Scientist: Which surface of the target, 8-oxo-dGTP diphosphatase from Desulfuromonas, does this 88-residue minibinder cover?

The target sequence is: MYPLLVVAGLVFHHNKLLITQRPPGKKHAGYWEFPGGKLEKDESPVNALVRELCEEIDLEVTQCEIFDVVYHRYDEQPVLLMVYRCQSDTSRVRHLEVSDHAWIDVEELHNYSMLPADDELIEQVIKKNAPQ

The starting binder is: MDLEDFFDFDDFFELDEFDFDEFEEEVEEAMEEFIEEGWELYFVRDGNNLFILVQNDEGDAFLFRFYKEGDKFYLAIKIDGEWYVKEI

Folding the sequences together gives this model.
């Protein structure tokens, strides 16, 4: 079965990590996540992430590099979560398709109710991006 | 398990430049016996990266990353949540 391809961004501005809150009317409304979404047909992962950030919060990013790729299987549906670390020159976020946002120190991730798939990433995100 | 258990690096020695179409064909040929055994092979292209998923219907999966940095090519496999990288 062809895997569902999903991208997520670890977006940094001045060493603060962006998280966004899922809007009302969606599954897991009120939970926090790393912003992203599904790839469209014939779309590269980086282009999908750039598009999703523009659509959801009107934010431009640069220097996107792969951080991790995680394989999951949900009720026979394989999923590839492709996680990119990116930079933003601005912290200005518009709430176009999200309820809220926060720029946090990575250690603060434990203070938020993260989506289960994103929650699995927290320890690696902290380990690889926390100050010494 | 080493990357050499999946790929014969001599087959990839002739890659002077990163060509997704050519490399994917080489991988498909190298994996032909696994495909006959029911393994599925999927490619995801991203800039100078080619991600390779090899999976079966029993939930087993292997993830590879083939990529170029500067003038060098690298192949990586994910084992127990960690990436192991070899220059090729």

Colleague: It covers a largely hydrophobic patch of the target's strands, including Leu5, Ile66, Val69, Tyr71, Leu80 and Met82, along with the target's N-terminus, Pro45, Asp68 and Tyr84. The structures and the effects of edits all come from computation, not experiment.

Scientist: What consequence do Y42W, Q55W and N56Y have for binding?

Colleague: Predicted binding becomes weaker than at the start. The binder's Trp42 still rests on target Tyr2 and Pro3 and reaches Leu80, but lacks tyrosine's hydrogen bonds to the N-terminal backbone. Binder Trp55 trades glutamine's bonds to the target's Met1 backbone and Tyr71 for contact with Pro3, plausibly a poor exchange. Binder Tyr56 makes no lasting contact. The starting design stays.

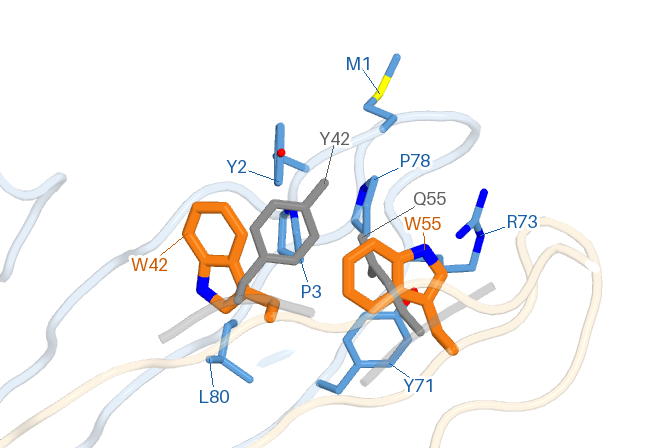
Y42W and Q55W near target Met1, Tyr2, Pro3 and Tyr71, with old side chains gray, new ones orange and target residues blue. Dashes in these pictures mark polar contacts in a single prediction; a bond that most other predictions lack is treated as absent in the text.

Scientist: How does predicted affinity change with D46P and Q55Y?

Colleague: It falls sharply. The binder's Asp46 hydrogen-bonds to target Tyr84 and the Val46 backbone, whereas proline has no polar side chain and touches only target Ile66. Binder Tyr55 merely grazes the target's N-terminus. Proline may also distort its strand, since binder Val44 leaves target Leu5 and Pro45. Neither edit is kept.

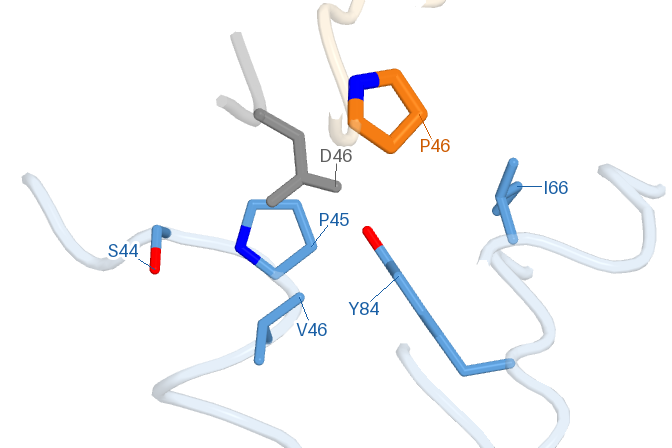
D46P near target Pro45, Val46, Ile66 and Tyr84.

Scientist: Suppose someone swaps in L53R and R65M. Is that an upgrade?

Colleague: No, a large predicted downgrade, with no reliable placement of the binder. Its Leu53 normally nestles among target Pro3, Tyr71 and Leu80, while its Arg65 only brushes target Ile66. Burying a charge in leucine's place is the likelier problem, though the edits aren't separated.

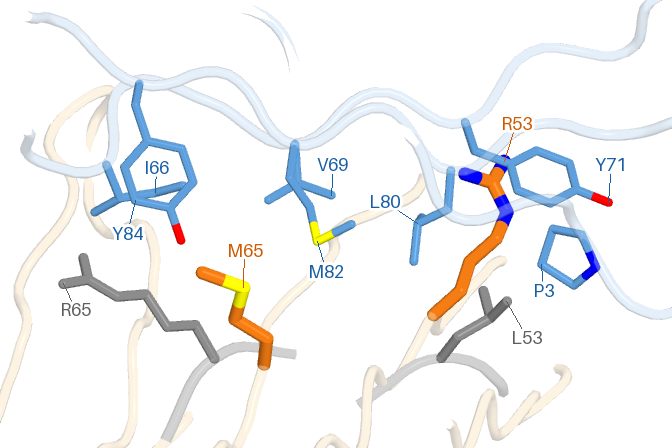
L53R and R65M near target Pro3, Ile66, Tyr71 and Leu80.

Scientist: What do V44I, F51K and E82F do to binding?

Colleague: Modelled binding becomes much weaker, and the bound arrangement is uncertain. Beforehand, binder Val44 touches target Leu5, Pro45 and Met82, and binder Phe51 covers target Ile66, Val69 and Met82. Lysine probably suits that greasy surface poorly. The binder's Glu82 is peripheral, hardly reaching target Gln124.

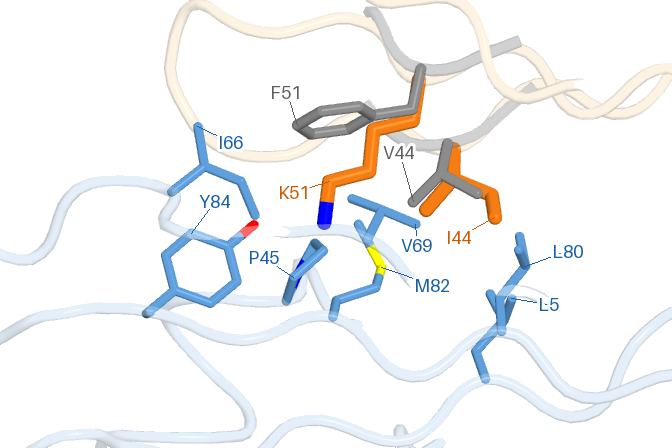
V44I and F51K, laid onto the earlier design's pose, near target Leu5, Pro45, Ile66, Val69 and Met82.

Scientist: Describe the change in predicted affinity from N56S and E82Q.

Colleague: Predicted affinity holds about steady. Binder Ser56 skims target Arg73 as asparagine does, and binder Gln82 gives up a faint touch on target Gln124. Some packing on target Met82 and Leu80 also goes, at little apparent cost. The starting binder remains the best design so far.

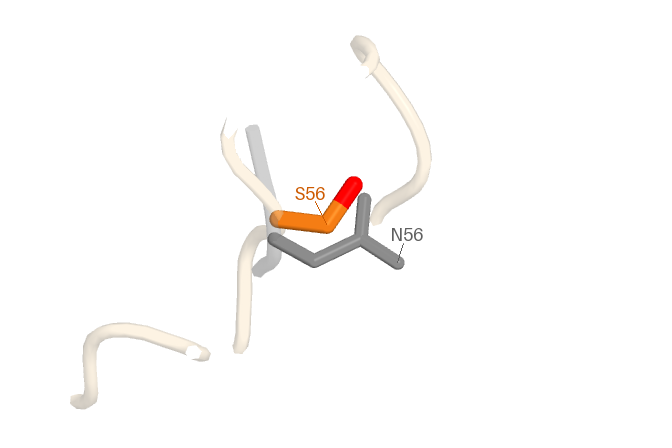
N56S, with no target residue close enough to be drawn.

Scientist: Would E40D, L63V and K78A be an upgrade?

Colleague: No, a large computed downgrade. Alanine removes binder Lys78's salt bridge to target Asp68 and its hydrogen bond to the Val69 backbone. Binder Trp83 also loses its bond to that aspartate. The shorter binder Asp40 no longer bonds to the target's Met1 backbone, while binder Val63 keeps touching target Val69. New backbone bonds from binder Asp80 and Gly81 apparently don't compensate.

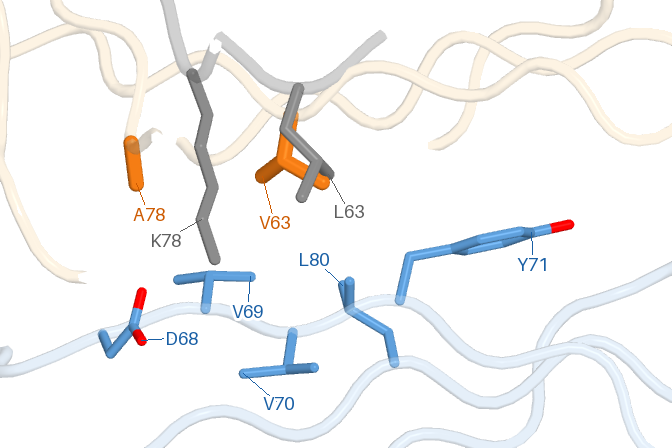
L63V and K78A near target Asp68, Val69 and Tyr71.

Scientist: What follows for binding from E40L, L53I and K78Q?

Colleague: It is predicted to become much weaker, with no trustworthy pose to inspect. Neutral glutamine cannot reproduce binder Lys78's salt bridge, and leucine cannot supply binder Glu40's hydrogen bond. Isoleucine branches closer to the backbone than binder Leu53 and may fit its hollow differently. Any of these could contribute.

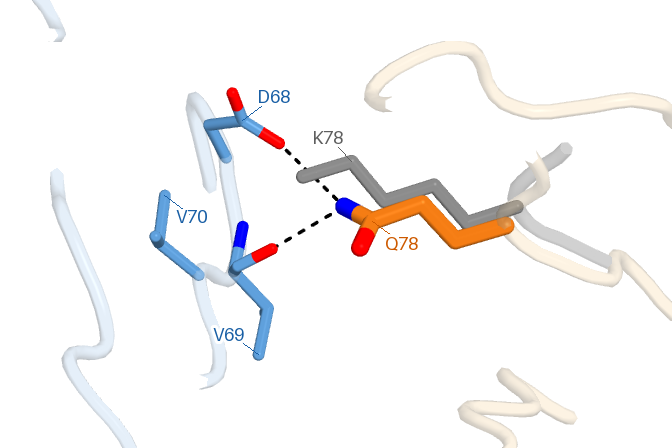
K78Q near target Asp68, Val69 and Val70.

Scientist: Where does predicted affinity go with F51I, Q55M and K78A?

Colleague: It falls. Binder Ile51 retains phenylalanine's hydrophobic partners. Binder Met55 lies against target Tyr71 and Pro78 without glutamine's hydrogen bonds, and binder Ala78 loses hold of target Asp68 and Val69. The missing polar links seem the likeliest cause.

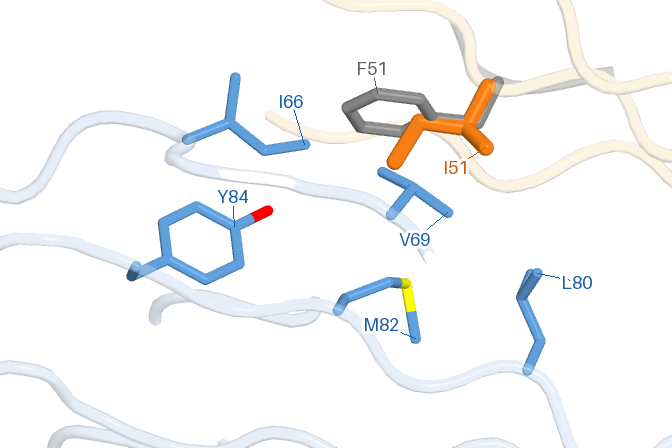
F51I near target Ile66, Val69 and Met82.

Scientist: Suppose D46K, K78Q and W83V go in. Does that improve binding?

Colleague: No, it is a severe predicted downgrade, and the binder has no dependable position. The edits reverse the charge of binder Asp46 and remove both binder side chains that hold target Asp68. Disturbing two polar sites at once could explain it.

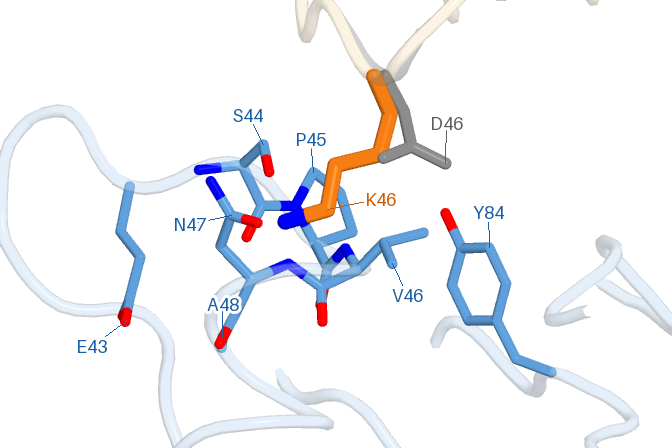
D46K, laid onto the earlier design's pose, near target Glu43, Pro45, Val46 and Tyr84.

Scientist: What consequence do N56H, A61V and K78P have?

Colleague: Binding is expected to become weaker. Binder Val61 still meets target Tyr71, and binder His56 has no steady partner. Binder Pro78 only grazes target Asp68 and Val69, so losing lysine's salt bridge and hydrogen bond is again a reasonable suspect. The starting design still stands.

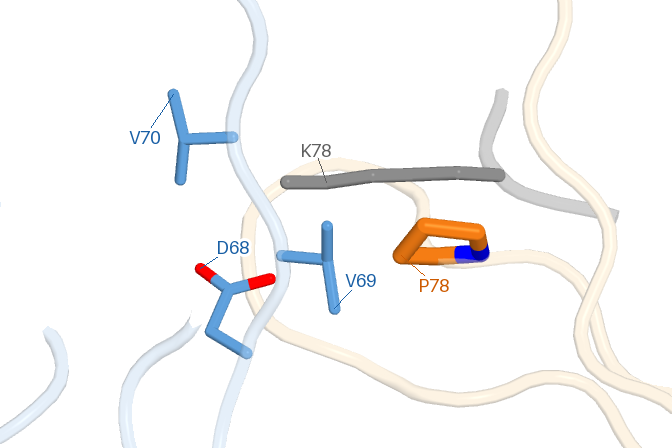
K78P near target Asp68, Val69 and Val70.

Scientist: Describe what F9L and Y42V do to predicted affinity.

Colleague: Predicted affinity rises, making this the best design so far, and both edits carry forward. Binder Val42 keeps the packing on target Tyr2 and Pro3 without tyrosine's hydrogen bonds, and binder Leu9 sits in a loop with no steady target contact. Binder Leu63 gains target Tyr71, but binder Glu40's hydrogen bond and some packing on target Met82 and Leu80 disappear. The contacts don't explain the gain. Valine's preference for strands might help, but neither edit is isolated.

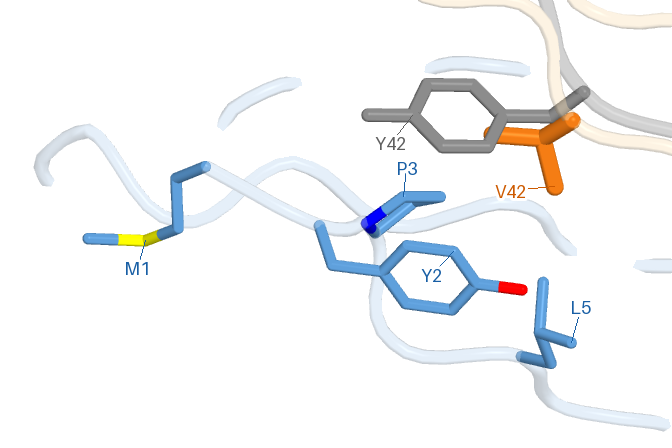
Y42V near target Met1, Tyr2, Pro3 and Leu5.

Scientist: Would adding E40I and D71G be an upgrade?

Colleague: No, more of a wash in the predictions, so neither is kept. Binder Ile40 settles against target Met1 and Tyr2, which glutamate now scarcely reaches. Binder position 71, in a loop, has no steady contact either way. Elsewhere, binder Leu53 regains target Leu80 while binder Leu63 loses target Tyr71.

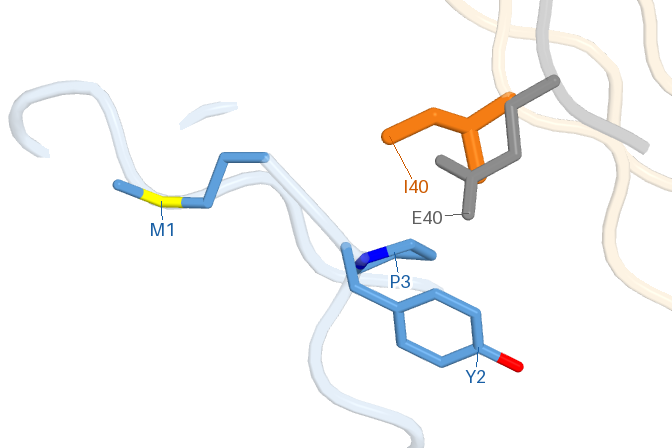
E40I near target Met1, Tyr2 and Pro3.

Scientist: How do E40Q, D46Q and Q55L affect binding?

Colleague: Computed binding becomes much weaker. Binder Gln46 keeps the bond to the target's Val46 backbone and adds one to Ser44, but loses the one to Tyr84. Binder Leu55 touches target Pro3 and Pro78 but cannot replace glutamine's hydrogen bonds. Binder Gln40 gains packing on target Tyr2. This suggests that particular hydrogen bonds matter more here than added contact.

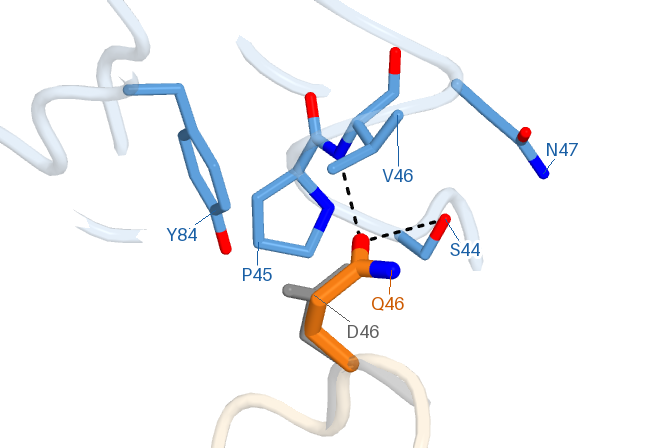
D46Q near target Ser44, Pro45, Val46 and Tyr84.

Scientist: What happens to predicted affinity with E37Q and Q55E?

Colleague: It falls. Binder Glu55 still bonds to target Tyr71, but loses its packing there and the bond to the Met1 backbone. Glutamine can donate a hydrogen bond and charged glutamate cannot, which may be the difference. Binder position 37, on a helix, has no steady target contact before or after.

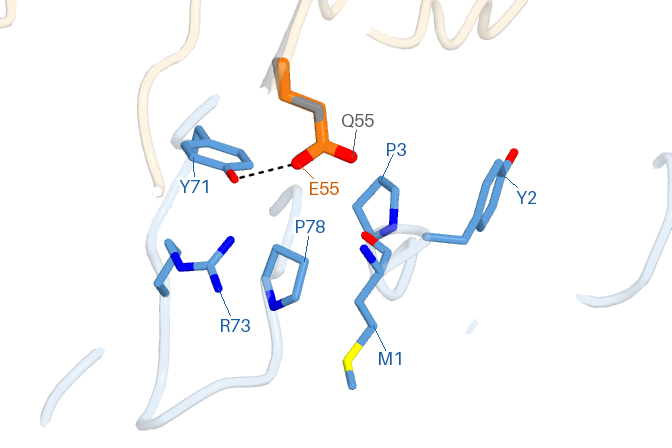
Q55E near target Met1, Pro3 and Tyr71.

Scientist: Suppose someone swaps in V44T and D46H. Is binding better?

Colleague: No, the predicted downgrade is large. Threonine is about valine's size but more polar, and binder Thr44 keeps only target Met82, losing Leu5 and Pro45. Binder His46 bonds to target Tyr84 and reaches Ile66 and Met82, yet loses the Val46 backbone bond. Either edit could loosen this corner.

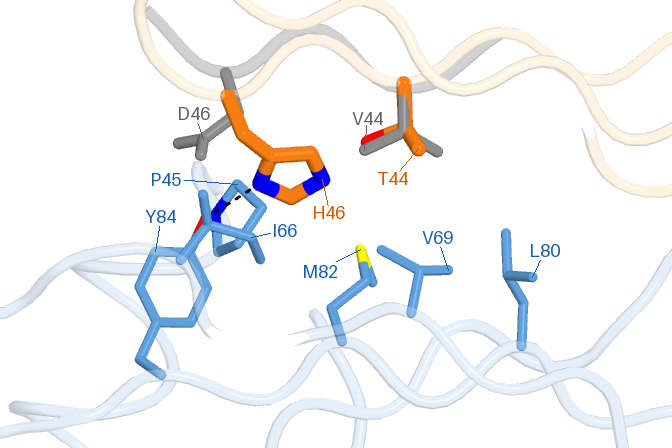
D46H and V44T, with the old binder laid onto the new pose, near target Pro45, Ile66, Met82 and Tyr84.

Scientist: What consequence do V27A, E40I and I77M have?

Colleague: Predicted binding becomes stronger, and all three join F9L and Y42V in the best design so far. Binder Ile40 again rests on target Met1 and Tyr2, with the same gain at Leu80 and loss at Tyr71 elsewhere. Binder Ala27, on a helix, and Met77, on a strand, make no steady target contact. Since E40I with D71G is a wash, the contacts don't explain the difference. Effects within the binder's own fold might.

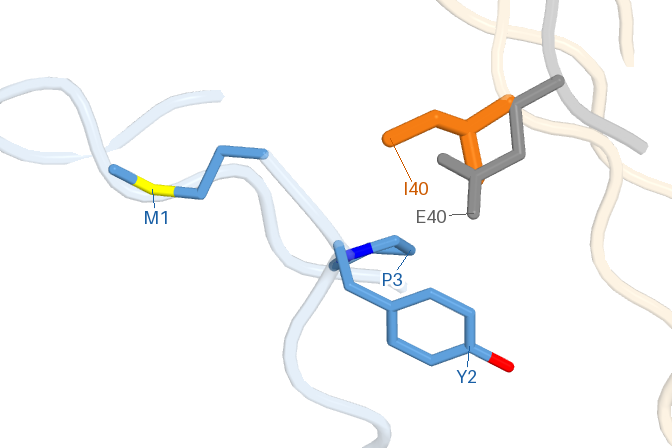
E40I beside target Met1, Tyr2 and Pro3.

Scientist: Describe the change in predicted affinity from F51Y and K78E.

Colleague: It falls steeply. Binder Tyr51 keeps phenylalanine's contacts with target Ile66 and Val69. Binder Glu78 loses both of lysine's links, and binder Trp83 loses its bond to target Asp68. Repulsion between the new glutamate and that aspartate is a likely contributor.

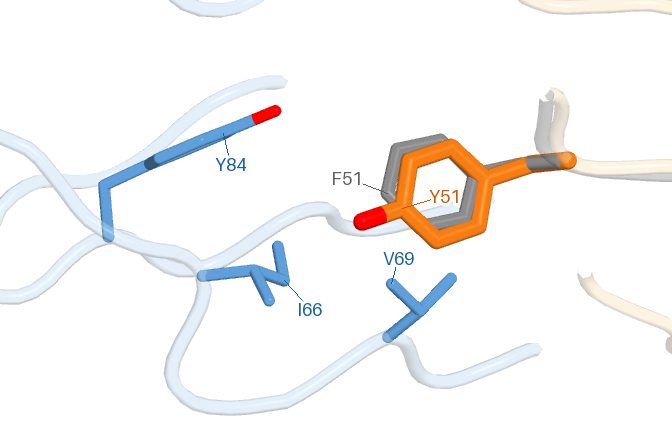
F51Y near target Ile66, Val69 and Tyr84.

Scientist: Would N56Y, A61E and R65V be an upgrade?

Colleague: No, a large modelled downgrade. Binder Glu61 still touches target Tyr71, binder Tyr56 loses faint contacts with target Tyr71 and Arg73, and binder Val65 skims target Val69 instead of Ile66. Such small changes don't explain the drop, though partly burying a charge in alanine's place could.

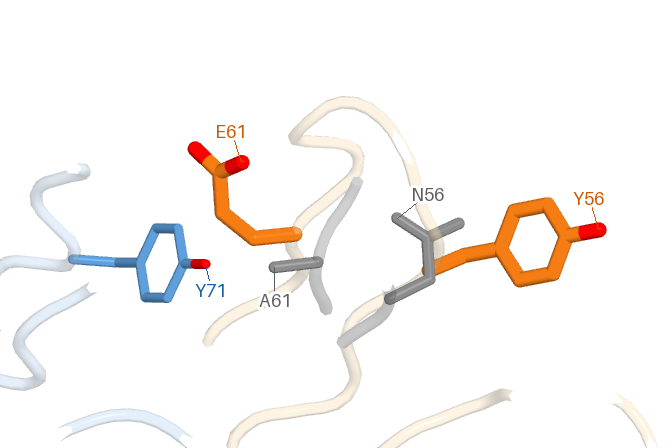
A61E and N56Y near target Tyr71.

Scientist: What do D46N, L53I and Q55T do to binding?

Colleague: It is predicted to become much weaker, and the binder shifts. Its Asn46 bonds to the target's Ile66 backbone instead of Tyr84. Its Ile53 leaves target Pro3 and Tyr71 for Val69, keeping Leu80, and its short Thr55 touches target Pro3 without glutamine's bonds. Binder Ile40 and Val42 lose packing on the target's N-terminus, and new bonds there apparently don't make up for the losses.

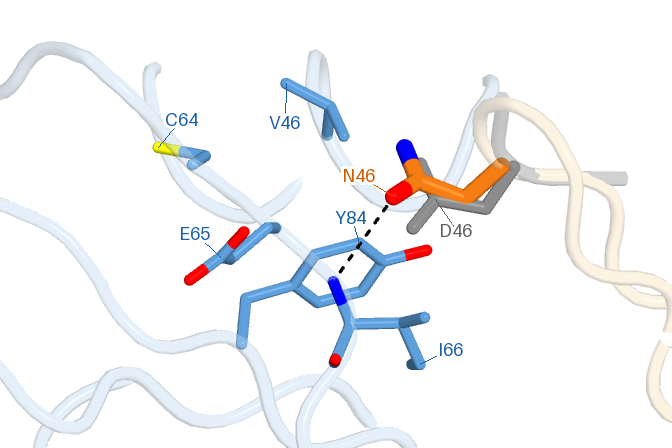
D46N, with the old binder laid onto the new pose, near target Val46, Ile66 and Tyr84.

Scientist: Which design is best overall?

Colleague: The one carrying F9L, V27A, E40I, Y42V and I77M. It is predicted to bind far better than the start, with a confidently modelled interface.

Its sequence is: MDLEDFFDLDDFFELDEFDFDEFEEEAEEAMEEFIEEGWILVFVRDGNNLFILVQNDEGDAFLFRFYKEGDKFYLAMKIDGEWYVKEI

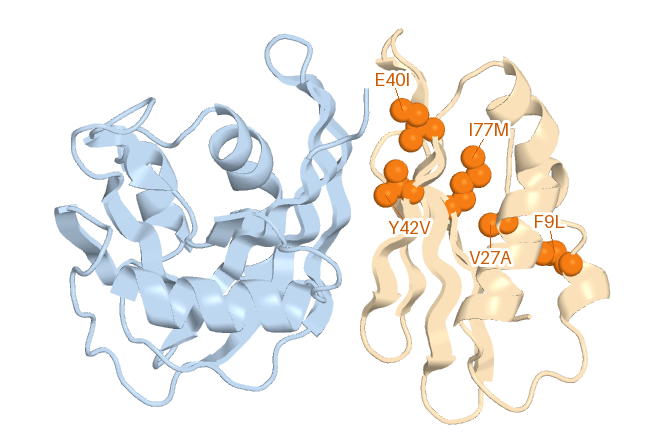
The whole final complex, with the target pale blue, the binder pale orange and side chains that differ from the start as orange spheres.

Scientist: So what does this target want from a binder?

Colleague: The predictions favor a hydrophobic strand face held by well-placed polar groups. The binder's Val44, Phe51, Leu53, Ala61 and Leu63 cover the target's nonpolar patch, and its branched Ile40 and Val42 lie along the target's N-terminus. For polar links, they favor binder Asp46 facing target Tyr84, binder Gln55 bridging the target's Met1 backbone and Tyr71, and binder Lys78, supported by Trp83, holding target Asp68.

Every design replacing binder Asp46, Gln55 or Lys78 fares worse, as does every one putting a charge at binder position 51, 53 or 61. Those edits always come with others, so individual blame is an inference. Still, the predictions favor keeping those three polar side chains and avoiding charge on the face between them.